# A nanobody against an Acinetobacter DUF2218 protein

A tryptophan, set in a helix among histidines and a lysine, is the most distinctive residue of this site on a DUF2218 domain-containing protein from Acinetobacter. The binder is a 125-residue nanobody, numbered sequentially along its chain. Every structure and effect described here is computed, not measured.

Target sequence: MNKISELRIDTVNAEKIIKKLTNHWRHKMAIEQYNDTFKIPFSKEINVFLTAYPDHLAAKVESENHEQLIETENVVLSHLNRMAQQEFAATWIRLES

Starting nanobody: QVQLVESGGGSVQAGGSLRLSCAASGSTSSIYYMGWFRQAPGKEREGVAALILGNGNTYYANSVKGRFTVSLDNAKNTVYLQMNSLKPEDTALYYCAADDDGLGLFYIEKFYDYWGQGTQVTVSA

Co-folded model of the target and the binder:
Amino acid sequence: MNKISELRIDTVNAEKIIKKLTNHWRHKMAIEQYNDTFKIPFSKEINVFLTAYPDHLAAKVESENHEQLIETENVVLSHLNRMAQQEFAATWIRLES
Amino acid sequence: QVQLVESGGGSVQAGGSLRLSCAASGSTSSIYYMGWFRQAPGKEREGVAALILGNGNTYYANSVKGRFTVSLDNAKNTVYLQMNSLKPEDTALYYCAADDDGLGLFYIEKFYDYWGQGTQVTVSA
Repeated sequence: MNKISELRIDTVNAEKIIKKLTNHWRHKMAIEQYNDTFKIPFSKEINVFLTAYPDHLAAKVESENHEQLIETENVVLSHLNRMAQQEFAATWIRLES
Repeated sequence: QVQLVESGGGSVQAGGSLRLSCAASGSTSSIYYMGWFRQAPGKEREGVAALILGNGNTYYANSVKGRFTVSLDNAKNTVYLQMNSLKPEDTALYYCAADDDGLGLFYIEKFYDYWGQGTQVTVSA
């Protein structure tokens, strides 16, 4: 029973940001790429997906635990901000009621 | 570089208490998270507790919630693990770990960059 959260960041730099982040994290995680989507396995229970589009960056967090979901959302966004050297005004949308 | 030194381990009867200390030295202003891990003989190392240095938020494994408390002394750059109501299954080598990248929100060992050498805790029936 996975919890899912999604984030949309309007940017023309999605590919650049994702490459910086995946290069930053590849020493700690076995990052997989499927077309334009990168799967970043934080743990057996927590997976992060980043997808580059020409006009936005899409991020998804899947977790088995609500508290882990929220903590992972914060980690992902804070690192996206660091890679882009700006603070994105974006809000996570949780897909379960 | 960050160096971590654990202390306070020892032997105790079930139901007893111990307080572990982890003193951090070196480039400590860059540390985001500190946590405690433990490894019993023949087992994988597992997360026990973690603390976010910036806001003091704490996280605990379900097996230790209500019995263990992690706390910080900023003046001494020291994190403590207060272990109450100890059980034989708490017997393990306890490690202090630190993260300078902000990935240590979870007690997932691959996210921690610095590790102490461990201090032994033995709980007898």

Each round mutates the parent sequence, meaning the best design so far, and is judged against it. The mutations fall in the nanobody's CDR3 loop. At the outset, the model cannot place the nanobody on the target with confidence.

## Charged and hydrophobic side chains of CDR3

Round 1 makes D101L, and predicted affinity is compromised. Leucine replaces a carboxylate with a hydrophobic branch, but neither version docks reliably, so contacts cannot explain the loss.

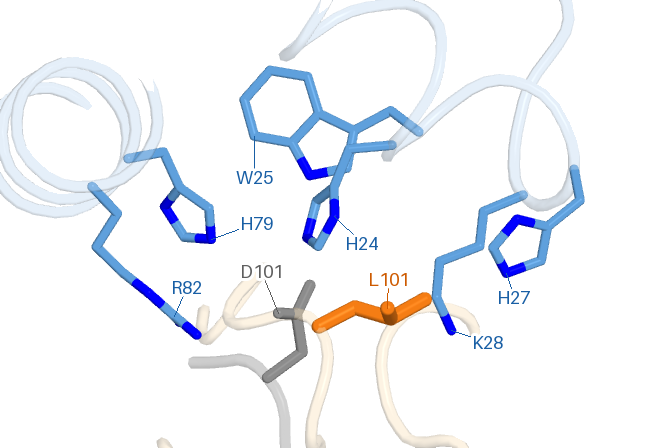
D101L near target H24, H79 and R82, with the old side chain gray, the new one orange and target residues blue. Each close-up shows one of several predicted models, with close polar atoms joined by dashes; the text counts only contacts that most of the models share.

Should D101S be made, as in round 2, recognition of the target is expected to deteriorate. The pose stays uncertain. Polar serine and greasy leucine both fall short of aspartate, which suggests that the charge matters.

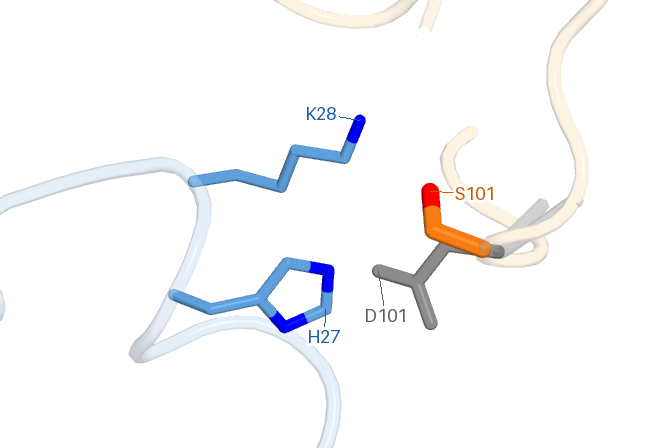
D101S with target H27 and K28, the old binder laid onto the new pose.

Round 3 pairs L105K with F111L, and predicted affinity declines from the parent sequence. One mutation adds a positive charge and the other removes an aromatic ring. With no dependable pose, their effects cannot be separated.

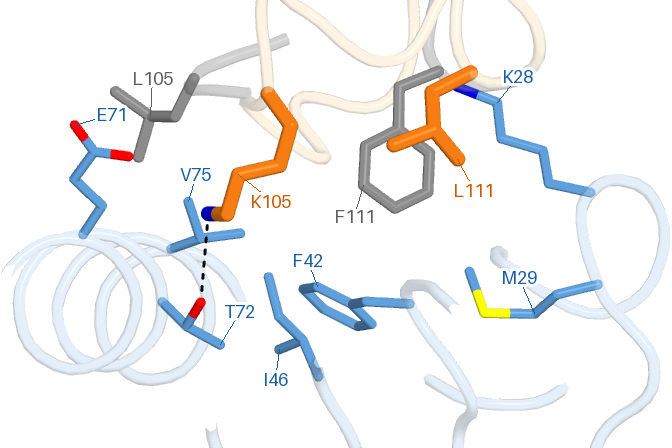
L105K and F111L with target M29, F42, E71 and V75.

In round 4, K110E weakens modelled affinity. It reverses a charge in the loop, but placement is unresolved on both sides of the change, so no particular contact can be blamed.

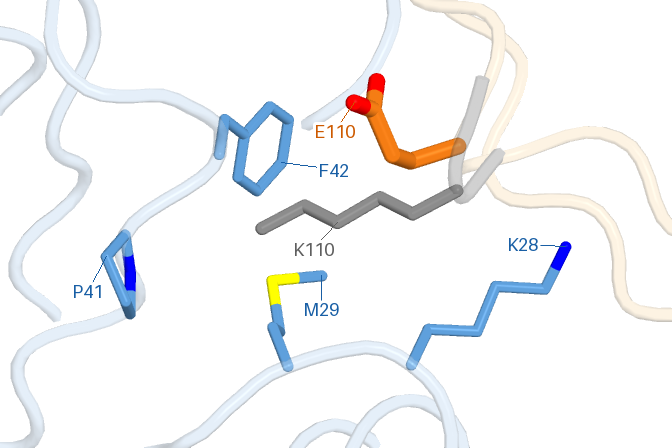
K110E with target K28, M29, P41 and F42.

With L105K alone, in round 5, recognition is predicted to suffer. Lysine is thus unfavorable even with F111 intact, perhaps because the position needs a hydrophobic group. The docking remains too uncertain to say.

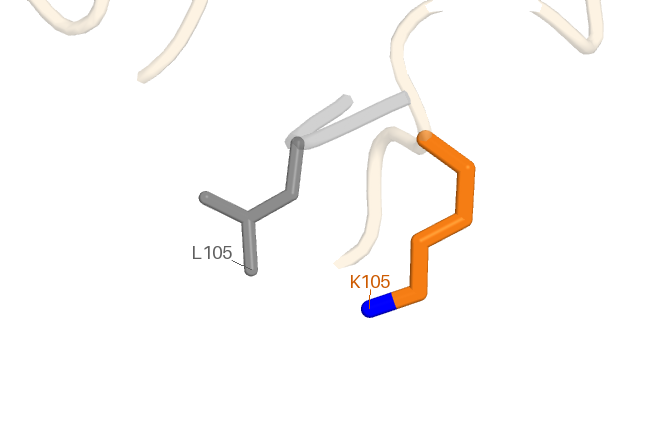
L105K, the old binder laid onto the new pose, with no target residue close enough to draw.

Round 6 tries K110Y, and computed affinity falls below that of the parent sequence, again without a settled pose. Neither an acid nor an aromatic ring matches lysine here, and the starting nanobody remains the parent sequence.

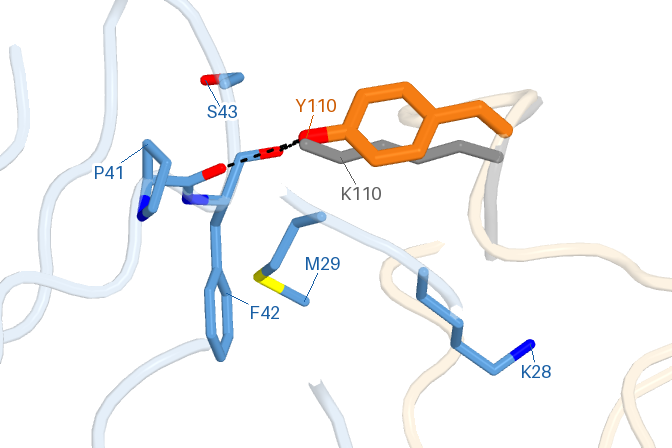
K110Y with target M29, P41, F42 and S43.

Round 7 combines L103V with E109D, and predicted affinity improves. The complex now takes a definite shape, with V103 resting against target V75, S78 and H79, while D109 makes no lasting contact. A compact valine may fit this helical surface better than leucine, but the shorter acid could also help by shaping the loop. Both mutations are carried forward.

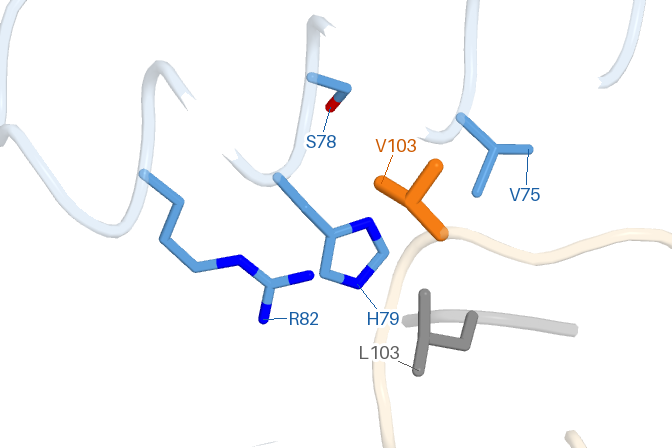
L103V with target V75, S78, H79 and R82, the old binder laid onto the new pose.

## CDR3 and the surface from K28 to V75

If D100E is made, as in round 8, recognition is expected to worsen. Binder D100 has no persistent contact with the target, yet lengthening it by a methylene leaves the pose unreliable. The contacts do not explain this, though a role in the loop's own shape is possible.

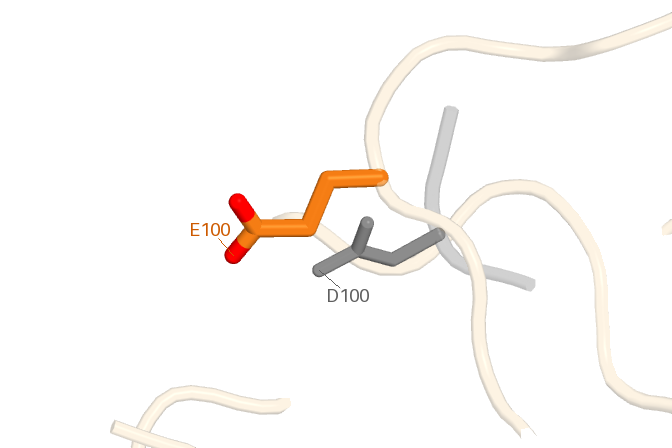
D100E, with no target residue near enough to be drawn.

Round 9 brings L105F and D113F, and predicted affinity drops far below the parent sequence. Binder L105 nestles against target F42, E71 and V75, while D113 forms a salt bridge with target K28. The variant puts a bulkier ring at the first position, removes the charge at the second, and no longer docks convincingly. Either change could be responsible.

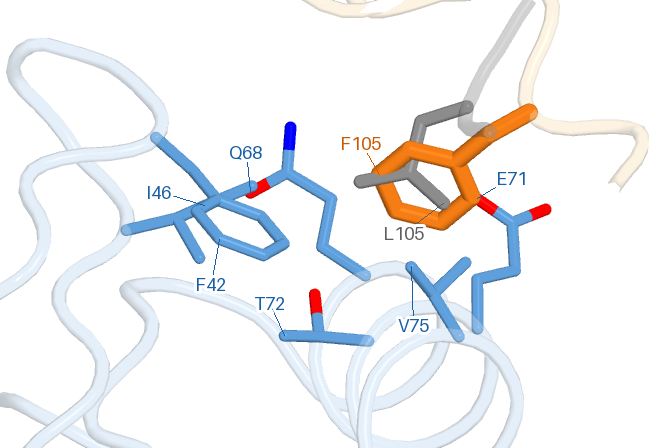
L105F with target F42, I46, E71 and V75.

Round 10 makes Y107A, which compromises modelled affinity. The binder's tyrosine lies against target Q68 and E71 and hydrogen-bonds to E71. Alanine has neither the reach nor the hydroxyl, which probably explains why the pose becomes doubtful.

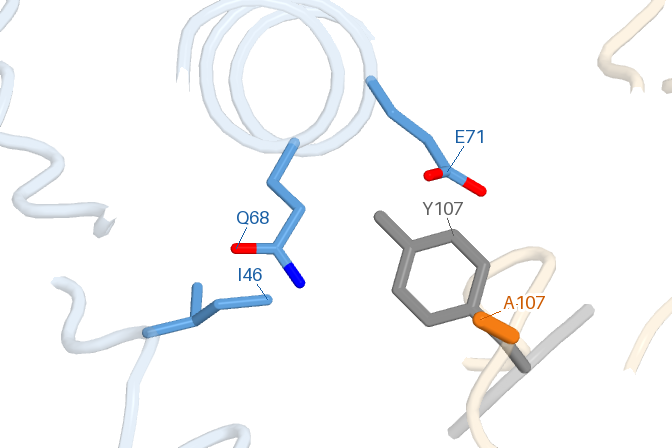
Y107A with target I46, Q68 and E71.

Should F111I and D113N be made together, as in round 11, recognition is predicted to deteriorate sharply. Binder F111 sits against target W25, M29 and F42, and its backbone hydrogen-bonds to K28. Isoleucine lacks the broad ring that suits this aromatic and sulfur-containing cluster, and asparagine cannot keep the D113 salt bridge to K28. The docking becomes uncertain, and both losses are plausible causes.

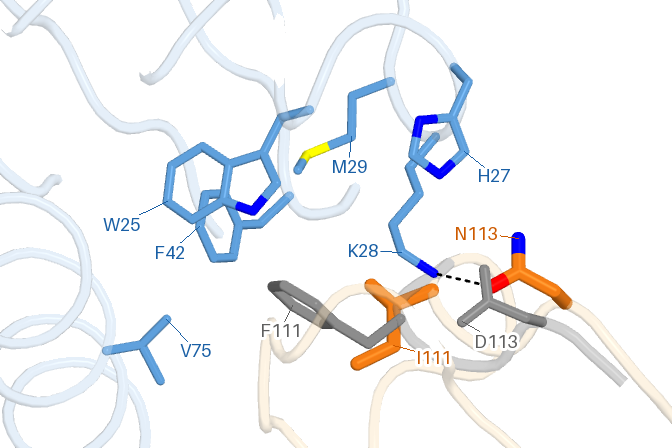
F111I and D113N with target W25, K28, M29 and F42.

Round 12 tests L105Y, with a predicted decline from the parent sequence. Leucine's fit against target F42, E71 and V75 gives way to an unsettled pose. Taken with the lysine result, this suggests that the position prefers a moderately sized, wholly nonpolar side chain.

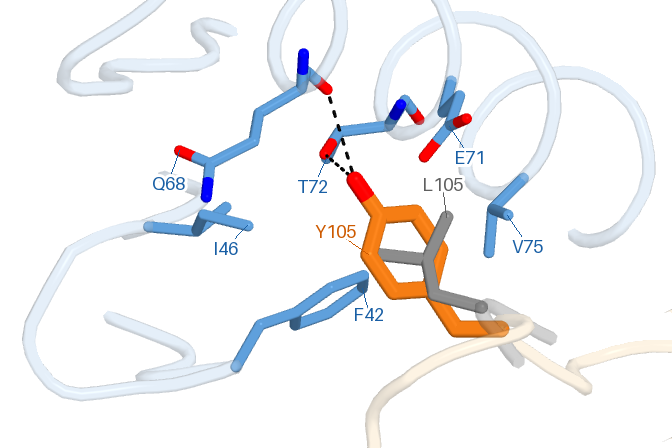
L105Y with target F42, I46, E71 and V75.

## The base and middle of CDR3

Round 13 combines D99A with F106W, and predicted affinity improves greatly. Binder D99 only grazes target K28, and neither A99 nor either ring at 106 holds a lasting target contact. Elsewhere, binder F111 gains packing against target V75, while D101 loses a backbone hydrogen bond to R82. The benefit may come from a reshaped loop, but it cannot be assigned to either mutation. Both join the parent sequence.

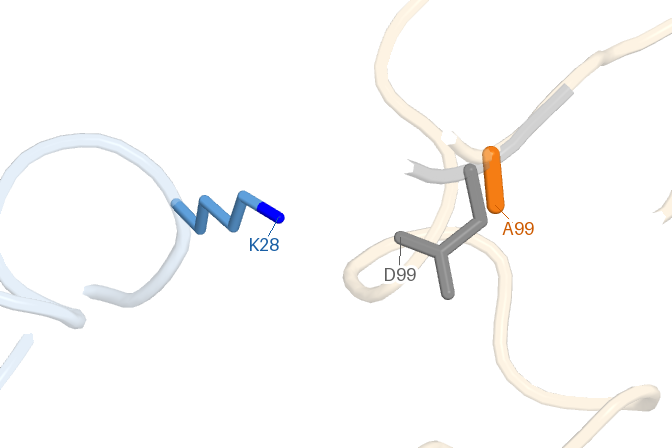
D99A with target K28.

With I108V, in round 14, recognition is expected to improve. Isoleucine merely brushes target F42, S43 and I46, whereas valine settles against F42. Losing a methyl group may let the side chain sit more snugly on that ring. The mutation is kept.

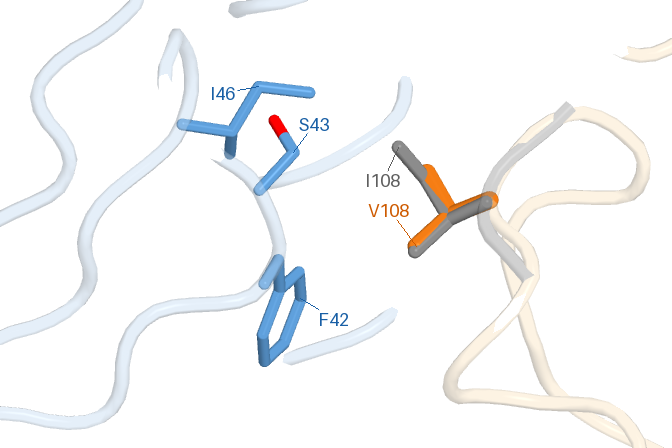
I108V with target F42, S43 and I46.

## The polar contacts of CDR3

Round 15 makes D101F, and computed affinity falls steeply from the parent sequence. The aspartate hydrogen-bonds to target H24 and forms a salt bridge with R82. Phenylalanine still reaches this patch, lying against H24, H79 and R82, but supplies neither polar interaction. Along with the leucine and serine results, this implies that the patch wants a negative charge more than extra surface.

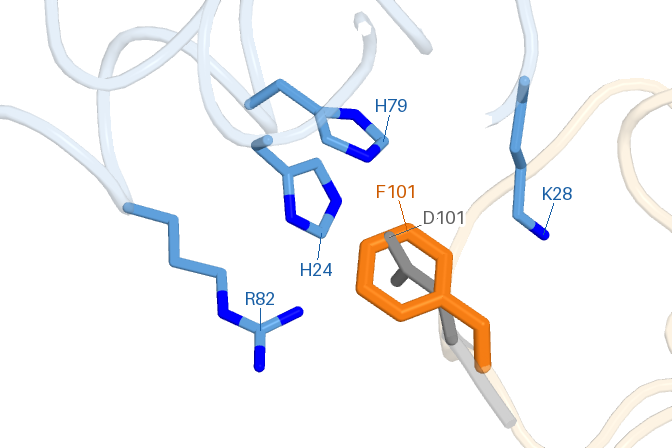
D101F with target H24, K28, H79 and R82.

Round 16 pairs Y107D with K110R, and predicted affinity is severely compromised. In the parent sequence, Y107 packs and hydrogen-bonds at target E71, while K110 lies along M29 and hydrogen-bonds to the backbone of P41. Aspartate could be repelled by E71, and arginine's wider head may not fit where lysine does. The variant has no trustworthy pose to distinguish these ideas.

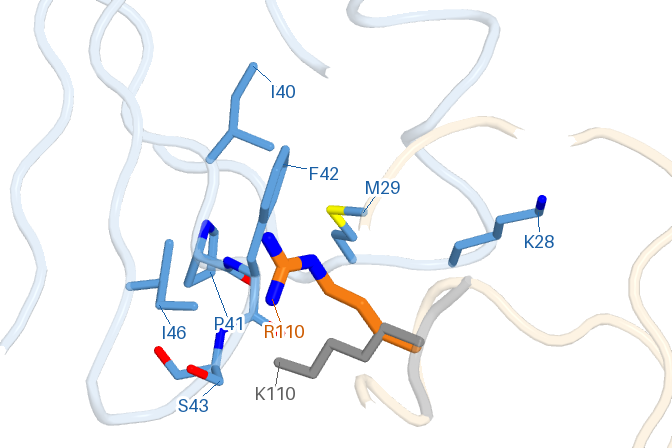
K110R with target M29, P41 and F42, the variant laid onto the earlier design's pose.

If Y107S and D113E are made, as in round 17, recognition is expected to worsen markedly. Serine keeps a hydroxyl but is probably too short to reach target E71. Glutamate keeps the charge that pairs with K28 but shifts its position. Placement becomes unreliable, and the pairing leaves open whether D113E alone is tolerated.

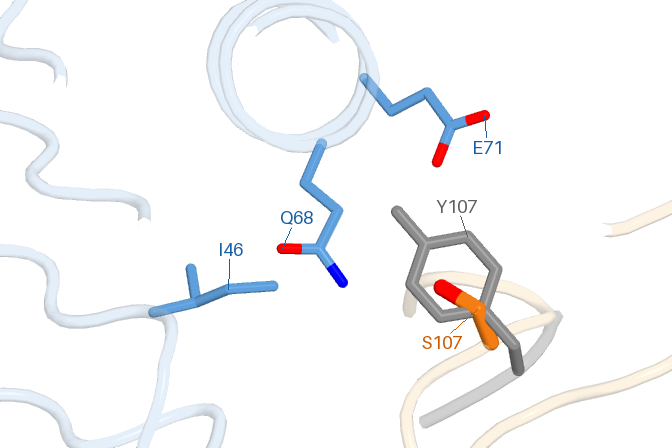
Y107S with target I46, Q68 and E71.

## The stretch of loop beside V75

Round 18 makes G104I, a predicted improvement over the parent sequence. Isoleucine, like glycine, makes only glancing contact with target V75. Binder F111 regains its backbone hydrogen bond to K28, while Y107 loses its packing against E71. Direct contact does not explain the gain, although replacing glycine with a branched residue may stiffen the loop. The mutation is kept.

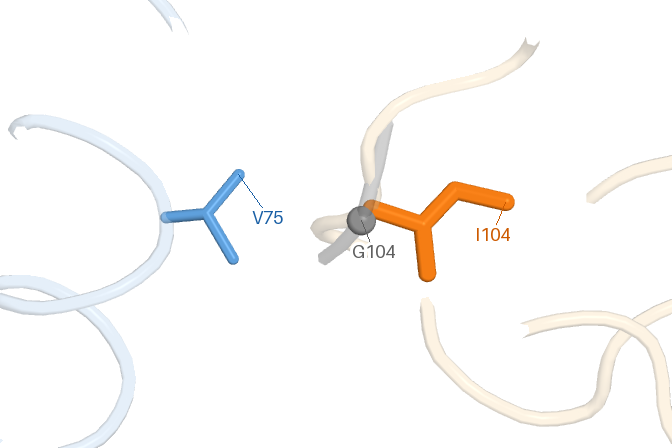
G104I with target V75.

## The complex as a whole

The best design is the round 18 variant, carrying D99A, L103V, G104I, F106W, I108V and E109D. It is predicted to bind far better than the start, with a confidently modelled interface.

Final nanobody: QVQLVESGGGSVQAGGSLRLSCAASGSTSSIYYMGWFRQAPGKEREGVAALILGNGNTYYANSVKGRFTVSLDNAKNTVYLQMNSLKPEDTALYYCAAADDGVILWYVDKFYDYWGQGTQVTVSA

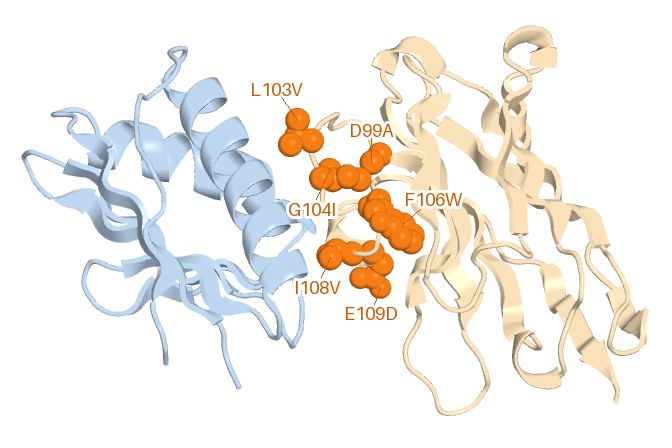
The whole final complex, with the target pale blue, the binder pale orange and side chains that differ from the start as orange spheres.

## What this target wants

The predictions favor a CDR3 with a hydrophobic center and acidic anchors. Binder F111 covers target W25, M29 and F42, and L105 lies against F42, I46, E71 and V75. Compact valines fit alongside them, V103 against V75 and H79, and V108 against F42. Of these, F111 and V103 are never tested in isolation.

Around that center, the model favors aspartate at 101, pairing with target R82 and hydrogen-bonding to H24 and H79. It also favors tyrosine at 107 to reach E71, and lysine at 110 for M29 and the P41 backbone. Binder D113 pairs with target K28, and every variant that changes it is predicted to bind far worse, though each carries another mutation. Framework E44 forms a salt bridge with target K44 and is untested.

The changes to avoid, on these predictions, are removing the charge at 101, placing lysine or tyrosine at 105, shrinking Y107, replacing K110 and lengthening D100. Positions with little direct contact also deserve attention: the favored design has A99, I104, W106 and D109, which may help by setting the loop's shape.